Editing a minibinder against a COQ10 START domain protein

The target is the coenzyme Q-binding protein COQ10 START domain-containing protein from the Terrabacteria group.

Target sequence: MGQRLQEDGIHVTETVTIWRPVTQVYAFWRDFSNLPQIMRHLERVDVLDERHSHWVAKAPAGTTVEWDAEIVADRPDELITWRSREGTGVENAGAVHFNALPGGQGSEVRVELQYNPPGGAVGAAVAKLFGEEPRQQVQEDLHRFKKMMENGKAI

Starting binder sequence: SLMPLRDILAQGGRVVMVEPKRIAGRPRLVVVRLFPLDEEGAVQVHLDVYAPDEEDPGLYEWAYRITFDEPNEEAARERAEEIIEYLSQ

Predicted starting complex, target first:
């Protein structure tokens, strides 16, 4: 475990189908303060401005870790990408791709998450939130997100 | 963004460690601050890591924070030292 975190980061790609129009799914995701409702490793994301946000994640042993991130690409109803602020040695990144399904009442959502250990403990702490089965955790998070969107109100 | 050490030290809490370290082979400044949680001595610990600017090494950019609670200052310092040692590998 520790050797992999020092040499390899976490890189997970998972897809879910959500029976809601793509505009609604994109709008929910685009407000980054909503991300802790999607991904449970996040305690809070504070939106600082149109492209910048402050992220807080839970880590083992009752710790939290915090870093800043920037939206890199934002194509409405198609793509949001983000990464940790350049030059700090924190190398966390993500992407979400959106595709409308035929008929316009469903969406395919593909999420990519990358958490690289910057000098060990920060990246290792975030990676440990995913445990031994990071793909399974993200699948479970996206399944809960699917249920929330399909059963909840549009934003 | 970039700030001198004086501004870093003025950000609140009681500063108990200021340690230049190499983390992942790069120079960093680690600052540990304590914030009281109760009258029995429990503290919240902020362990902040800063990156010195390559062009002006008297200036720093905040990189990340690790936060945890401990029942007293002795425990807080011990855990902070363990984390710093781990980061410095």
């Amino acid at each position: 475990m520790g050797q992999r975190l020092q040499e390899d980061g976490i890189h997970v790609t998972e897809t879910v189908t959500i029976w809601r129009p793509v505009t609604q799914v994109y709008a929910f995701w685009r407000d980054f303060s909503n991300l802790p409702q999607i991904m449970r490793h996040l305690e809070r994301v504070d939106v600082l401005d149109e492209r910048h946000s402050h992220w807080v994640a839970k880590a083992p042993a009752g710790t939290t870790v915090e870093w800043d991130a920037e939206i890199v690409a934002d194509r409405p109803d198609e793509l949001i990408t983000w990464r940790s602020r350049e030059g700090t040695g924190v190398e966390n990144a993500g992407a979400v791709h959106f595709n409308a399904l035929p008929g316009g009442q469903g969406s395919e959502v593909r999420v990519e998450l990358q958490y690289n250990p910057p000098g060990g403990a920060v990246g290792a702490a975030v990676a440990k939130l995913f445990g031994e089965e990071p793909r399974q955790q993200v699948q479970e998070d996206l399944h809960r997100f699917k249920k929330m969107m399909e059963n909840g109100k549009a934003i | 963004s970039l700030m001198p050490l004086r501004d870093i030290l003025a950000q609140g809490g009681r500063v108990v460690m200021v340690e230049p370290k190499r983390i992942a082979g790069r120079p960093r400044l680690v600052v540990v601050r304590l914030f009281p949680l109760d009258e029995e001595g429990a503290v919240q610990v902020h362990l902040d890591v800063y990156a010195p600017d390559e062009e002006d090494p008297g200036l720093y950019e905040w990189a990340y924070r690790i936060t945890f609670d401990e029942p007293n200052e002795e425990a807080a310092r011990e855990r902070a030292e363990e984390i710093i040692e781990y980061l410095s590998q």

All structures and binding effects here are computed and would need experiments to confirm them.

1. Could W62L+Y64D give the binder a tighter predicted hold? In its fourth strand, W62 rests against target H54, E66 and W67 and makes a backbone hydrogen bond to target R85, while binder Y64 meets target V90 and V122. No, the predicted hold is far looser than the starting design's. The variant has no reliable placement, so its contacts are unknown. Losing both aromatic rings probably removes much buried surface, though their effects cannot be separated.

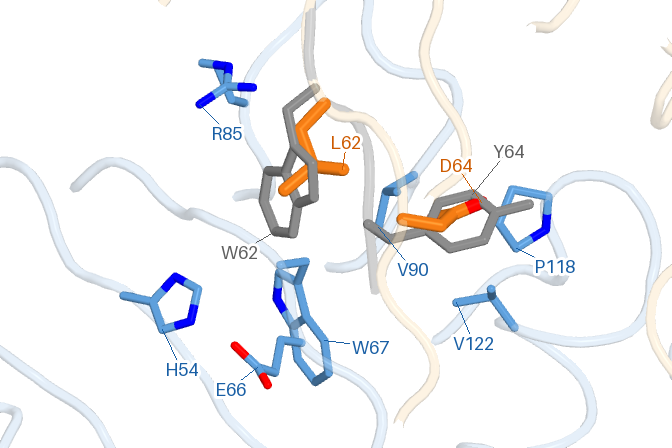
W62L+Y64D is laid onto the starting pose, with old side chains gray, new ones orange, and target residues including H54, W67, R85 and V90 blue. These views use one predicted model apiece and draw its polar contacts as dashes; the text follows the consensus of the predictions, so the two can differ.

2. What is the binding consequence of I23Y+I66H+T67S? Binder I23, in the first strand, grazes target P118 and G119; in the fourth, I66 contacts target V65 and T67 pairs backbones with target T64. Predicted binding is reduced. H66 and S67 keep those interactions, while Y23 has no lasting contact. The contacts explain little, although polar histidine may suit the target's valine less than isoleucine does.

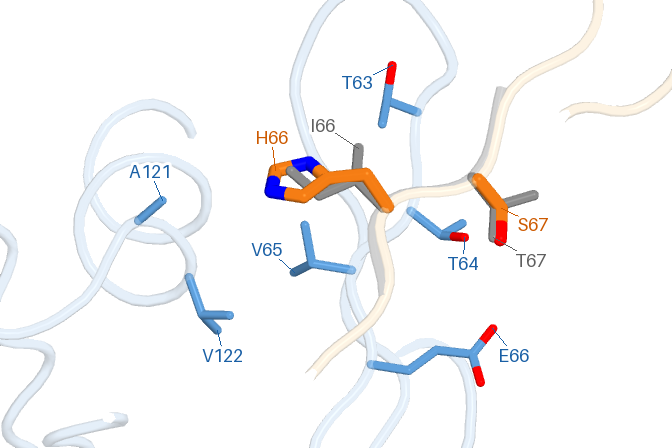
T67S+I66H is shown with target T63, T64, V65 and E66.

3. Is R65V+L87F a tighter or looser predicted binder than the starting design? Binder R65, in the fourth strand, lies against target E66 and pairs backbones with it, and L87, in the second helix, contacts target A121. It is predicted to be looser. V65 keeps both interactions, but F87 only brushes target A121 and binder W62 loses target E66. Arginine's long side chain may help organise that patch.

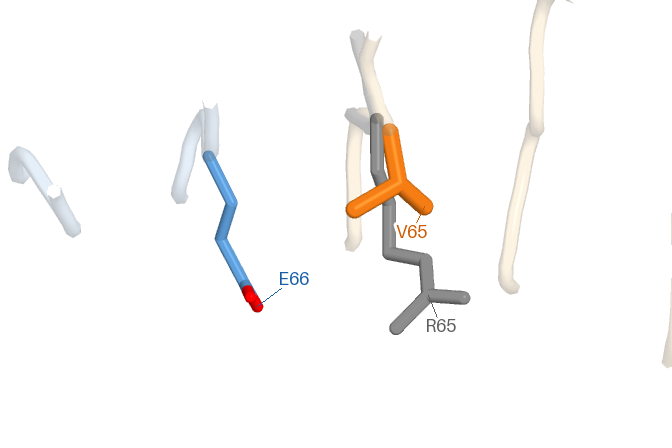
R65V is shown with target E66.

4. Where does A63F+Y64K+L87R stand against the starting design? Binder A63, in the fourth strand, sits against target T88, Y64 against target V90 and V122, and L87 against target A121. It falls far behind in predicted binding. No dependable arrangement of the complex emerges. Charges facing nonpolar residues and extra bulk at binder position 63 are both plausible causes.

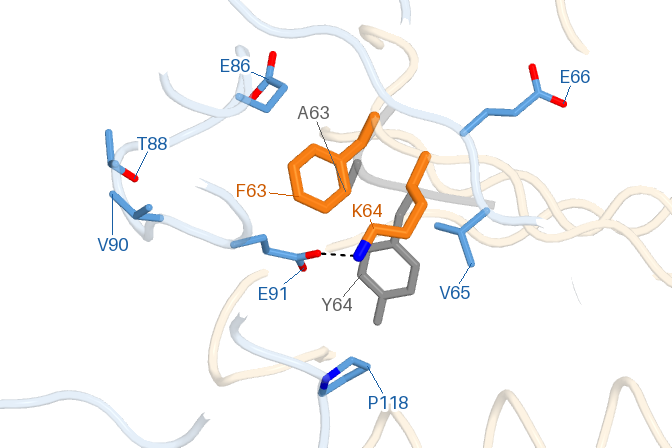
Y64K+A63F is shown with target T88, V90 and P118.

5. Could I66N+Y86Q tighten the modelled hold, given that binder I66 contacts target V65 and Y86, in the second helix, contacts target A121? No, the modelled hold is looser. N66 only skims target T64 and V65, and Q86 makes no consistent contact. Polar amides are probably poor partners for these hydrophobic spots.

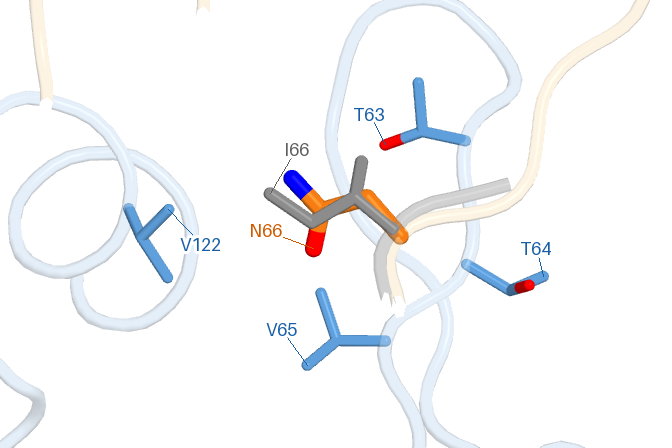
I66N is shown with target T63, T64, V65 and V122.

6. How does Y64H+T67I+L87Y affect binding? Binder Y64 covers target V90 and V122, T67 pairs backbones with target T64, and L87 meets target A121. Computed binding is greatly reduced, leaving the starting design in place. The pose is too uncertain to yield contacts. Histidine, smaller and more polar than tyrosine, may cover the valines poorly, but the other edits could contribute.

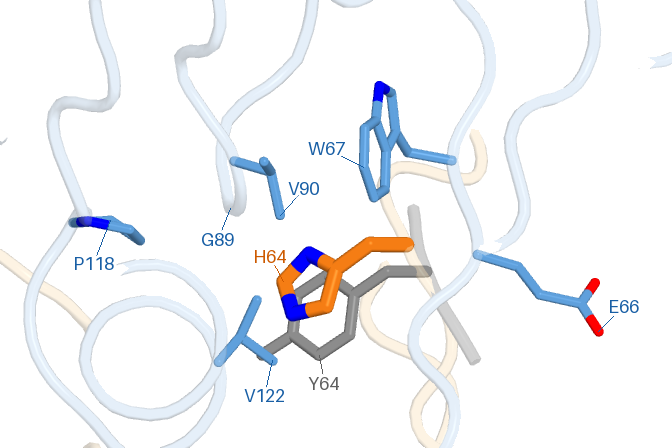
Y64H is shown with target G89, V90, P118 and V122.

7. Is P20D+A63G+E73D expected to bind more tightly or more loosely? Binder A63 touches target T88, while P20 in the first strand and E73 in the second helix have no regular target contact. Tighter binding is predicted, and all three edits carry forward in the best design so far. Neither aspartate engages the target, and G63 lightly touches target E66, W67, R85 and T88. Binder Y64 trades target V122 for T88, G89 and P118, and binder L87 leaves target A121. Removing a methyl group may let the neighbouring tyrosine settle against the target's loops, though A63G is not tested alone.

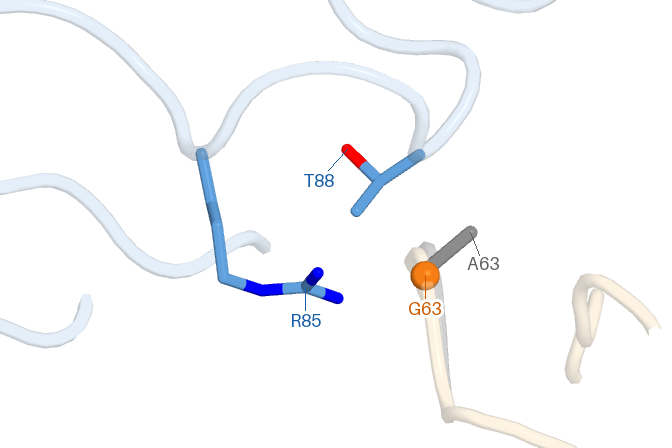
A63G is shown with target R85 and T88.

8. Where does F68Q+R79L+L87S stand relative to the best design so far? Binder F68, in the fourth strand, grazes target G62 and T63; R79, in the second helix, hydrogen-bonds to target T63 and the backbone of target A61; L87 now meets target P118. It is behind in predicted binding. Q68 lies against target T63 and hydrogen-bonds to it, but L79 disengages and S87 only brushes target G119. The new bond apparently cannot repay those losses.

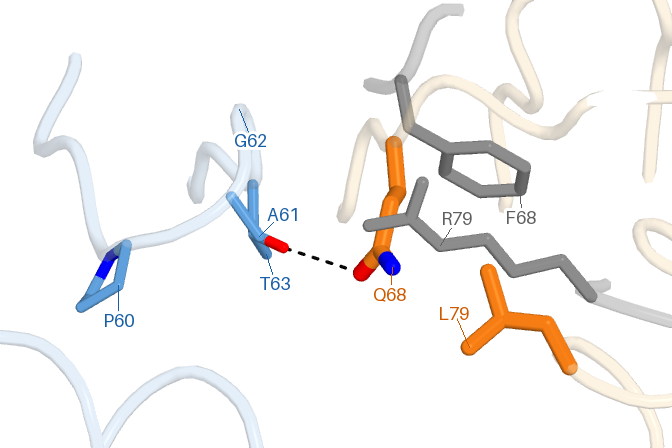
F68Q+R79L is shown with target P60, A61, G62 and T63.

9. Could W62F+G63L strengthen the predicted hold? Binder W62 now spans target H54, E66, W67 and D68 and keeps its backbone bond to target R85, while G63 skims target E66, W67, R85 and T88. No, the predicted hold loosens. F62 retains only a faint touch on target E66, and L63 meets target E86. The smaller ring may cover too little, or leucine may push the strand away.

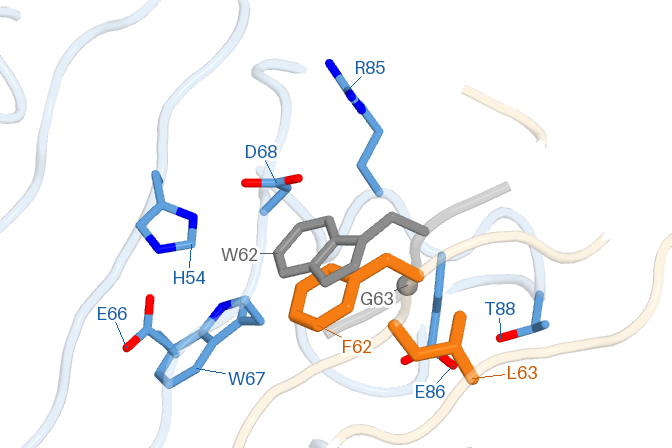
W62F+G63L is shown with target H54, E66, W67, R85 and E86.

10. What does A24G+Y86I do to binding, when binder loop residue A24 contacts target G119 and Y86 rests on target A121 and A125? Predicted binding is enhanced, and both edits join the best design so far. G24 only grazes target G119, I86 lightly touches target A121, A125 and L129, and binder Y64 loses target P118. These lighter contacts do not explain the gain. Possibly the smaller side chains let the binder's helix sit more comfortably beside the target's.

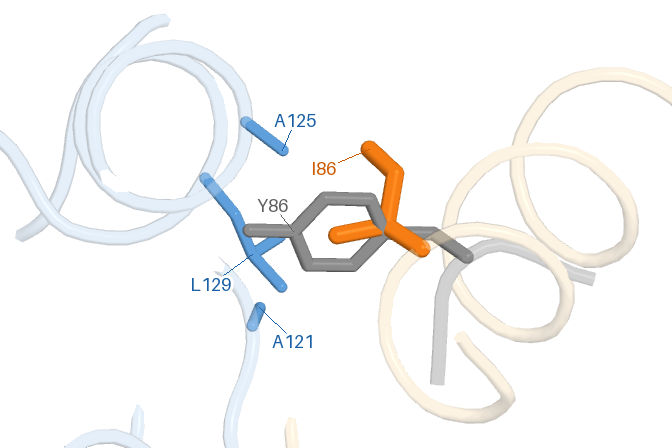
Y86I is shown with target A121, A125 and L129.

11. Is G24Q+F68T+I83V a tighter or looser predicted binder than the best design so far? Binder G24 brushes target G119, F68 brushes target G62 and T63, and I83, in the second helix, presses against target L129. It is computed to be looser. Q24 gains target G120 and T68 sits against target T63, but V83 has no persistent contact. Valine may be too short to reach the leucine, a loss that could outweigh the gains.

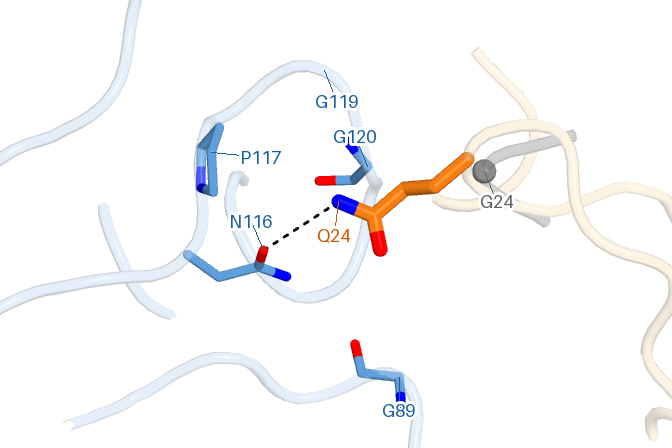
G24Q is shown with target N116, P117, G119 and G120.

12. Where does R79M+L87I+Q89M place against the best design so far? Binder R79 hydrogen-bonds to target A61 and T63, L87 now contacts target L129, and the terminal Q89 skims target G119. It trails in predicted binding. M79 loses contact, I87 shifts to target P118, and M89 only grazes target G119 and G120. Methionine cannot donate arginine's hydrogen bonds, which probably matters alongside the lost leucine contact.

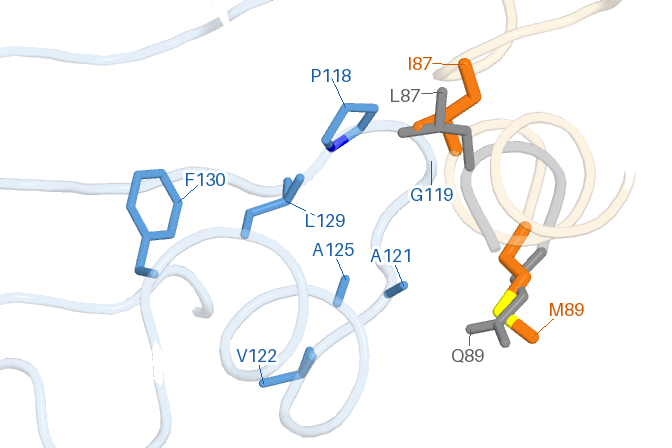
L87I+Q89M is shown with target P118, G119, A125 and L129.

13. Could Y64F+F68N give a tighter computed hold, with binder Y64 lying on target G89 and V90 and F68 just reaching target G62 and T63? No, the computed hold stays similar, and the edits are not kept. F64 retains tyrosine's partners and adds target P118 and G119, while N68 contacts target T63. Binder I66 swaps target V65 for F130, and binder R79 loses its bond to target T63. The ring seems to matter more than tyrosine's hydroxyl, although opposing effects could be cancelling.

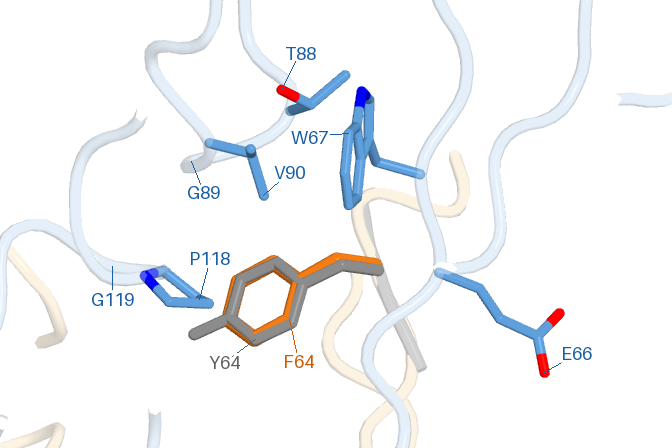
Y64F is shown with target G89, V90, P118 and G119.

14. What is the effect of R28I+Q89E on binding? Binder R28, in the second strand, lightly touches target G87, T88 and G89, and binder Q89 grazes target G119. Modelled binding is reduced. E89 keeps that faint touch, binder I28 and A51 meet target T88, binder I23 gains target P118, and binder R26 forms a salt bridge with target E91. However, binder W62 loses its backbone bond to target R85, which may be worth more than these additions.

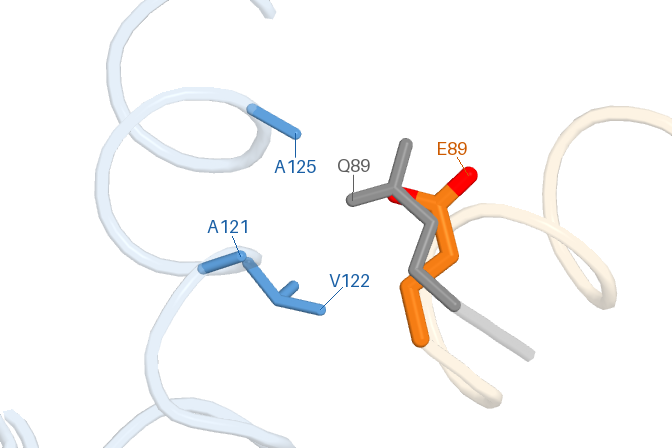
Q89E is shown with target A121, V122 and A125.

15. Is G63I+L87W predicted to be tighter or looser than the best design so far, in which binder G63 skims target W67 and T88 and L87 rests on target L129? The prediction is far looser. I63 brushes target E66 and W67, and W87 moves to target P118. Binder W62 loses its bond to target R85, Y64 gives up target G89 for P118, and I66 leaves target V65. A branched side chain at position 63 plausibly disturbs the whole strand, though the bulky tryptophan may share the blame.

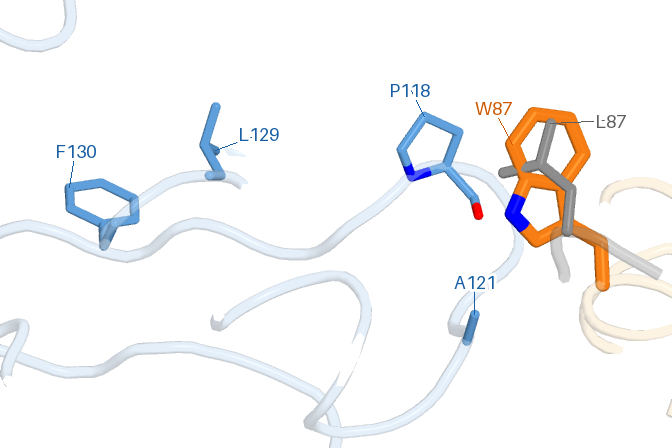
L87W is shown with target P118, A121, L129 and F130.

16. Where does G24I+R65Q stand against the best design so far? Binder G24 grazes target G119, and R65 has both packing and backbone pairing with target E66. It is far behind in predicted binding. Q65 preserves both interactions, but I24 has no stable contact and the binder shifts. Binder V49, Y64 and L87 gain target V122, P118 and A121, respectively, while binder W62, I66 and R79 lose their links to target E66, V65 and T63. Backbone pairing alone seems insufficient to hold the binder's position.

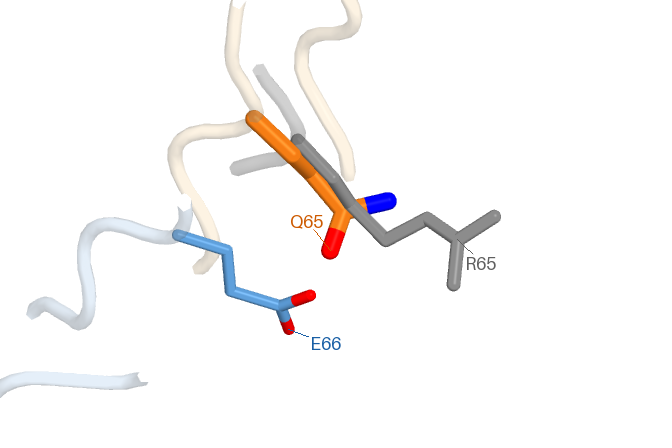
R65Q is shown with target E66.

17. Could R28I+A51Q+R65N tighten the predicted hold? Binder R28 skims target G87, T88 and G89, A51 in the third strand just reaches target G87, and R65 lies paired against target E66. No, the predicted hold is far looser. Q51 settles on target G87, I28 disengages, and N65 keeps only the backbone bond. Binder W62 again loses target E66, as in every variant replacing R65, which suggests that the arginine supports this contact.

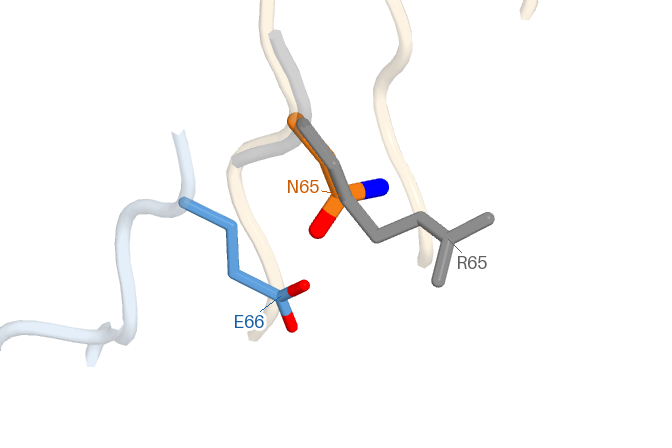
R65N is shown with target E66.

18. What follows for binding from I23A+R79H+L87S? Binder I23 brushes target G119, R79 hydrogen-bonds to target A61 and T63, and L87 contacts target L129. Predicted binding is reduced. The binder moves, A23 loses contact, H79 only grazes target T63, and S87 skims target G119 and G120. The shorter side chains probably leave the second helix poorly anchored.

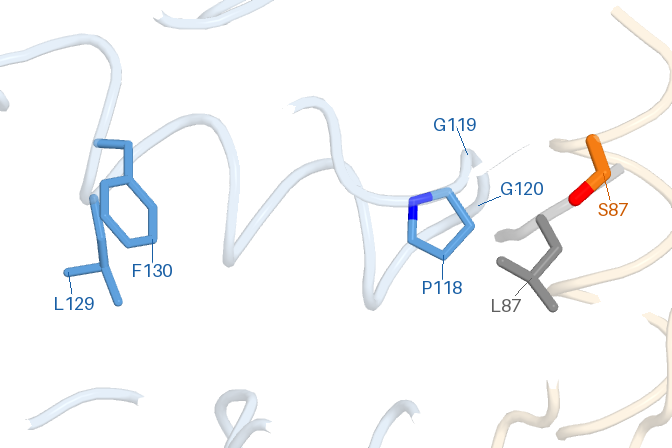
L87S is shown with target P118, G119, G120 and L129.

The best design overall comes from step 10 and carries P20D+A24G+A63G+E73D+Y86I. It is predicted to bind far better than the starting design, with a confidently modelled interface.

Final binder sequence: SLMPLRDILAQGGRVVMVEDKRIGGRPRLVVVRLFPLDEEGAVQVHLDVYAPDEEDPGLYEWGYRITFDEPNDEAARERAEEIIEILSQ

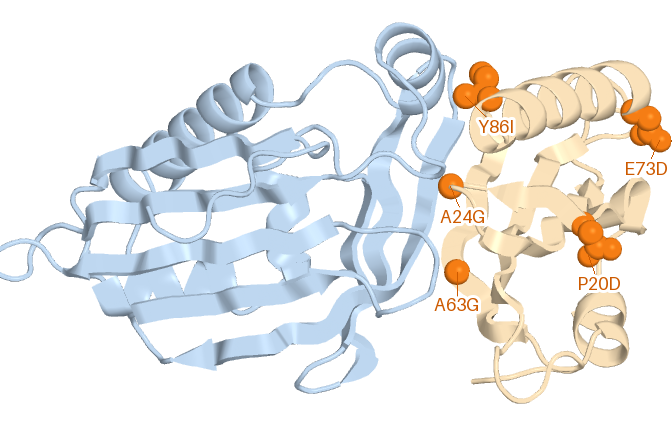
The whole final complex shows the target in pale blue and the binder in pale orange, with side chains that differ from the start as orange spheres.

The predictions favor a binder strand that pairs its backbone with target T64 and E66, through binder T67 and R65. Because edits always came in groups, the preferences at single positions are inferences. Along this strand, the favored design has E61 for a salt bridge with target R85, tryptophan at 62 over target H54, E66 and W67, and glycine at 63. It continues with tyrosine, or perhaps phenylalanine, at 64 against target G89 and V90, arginine at 65 beside the acidic target E66, and hydrophobic isoleucine at 66 against target V65.

In the binder's second helix, the predictions favor arginine at 79 to hydrogen-bond with target A61 and T63, and isoleucine at 83 and leucine at 87 to meet target L129. Isoleucine at binder position 86 and glycine at loop position 24 help as a pair. The predictions argue against bulk at binder position 63, charge or histidine at 64, polar residues at 66, and replacing W62, R65, R79 or L87. New contacts at the edge of the interface are not expected to make up for losses at its core.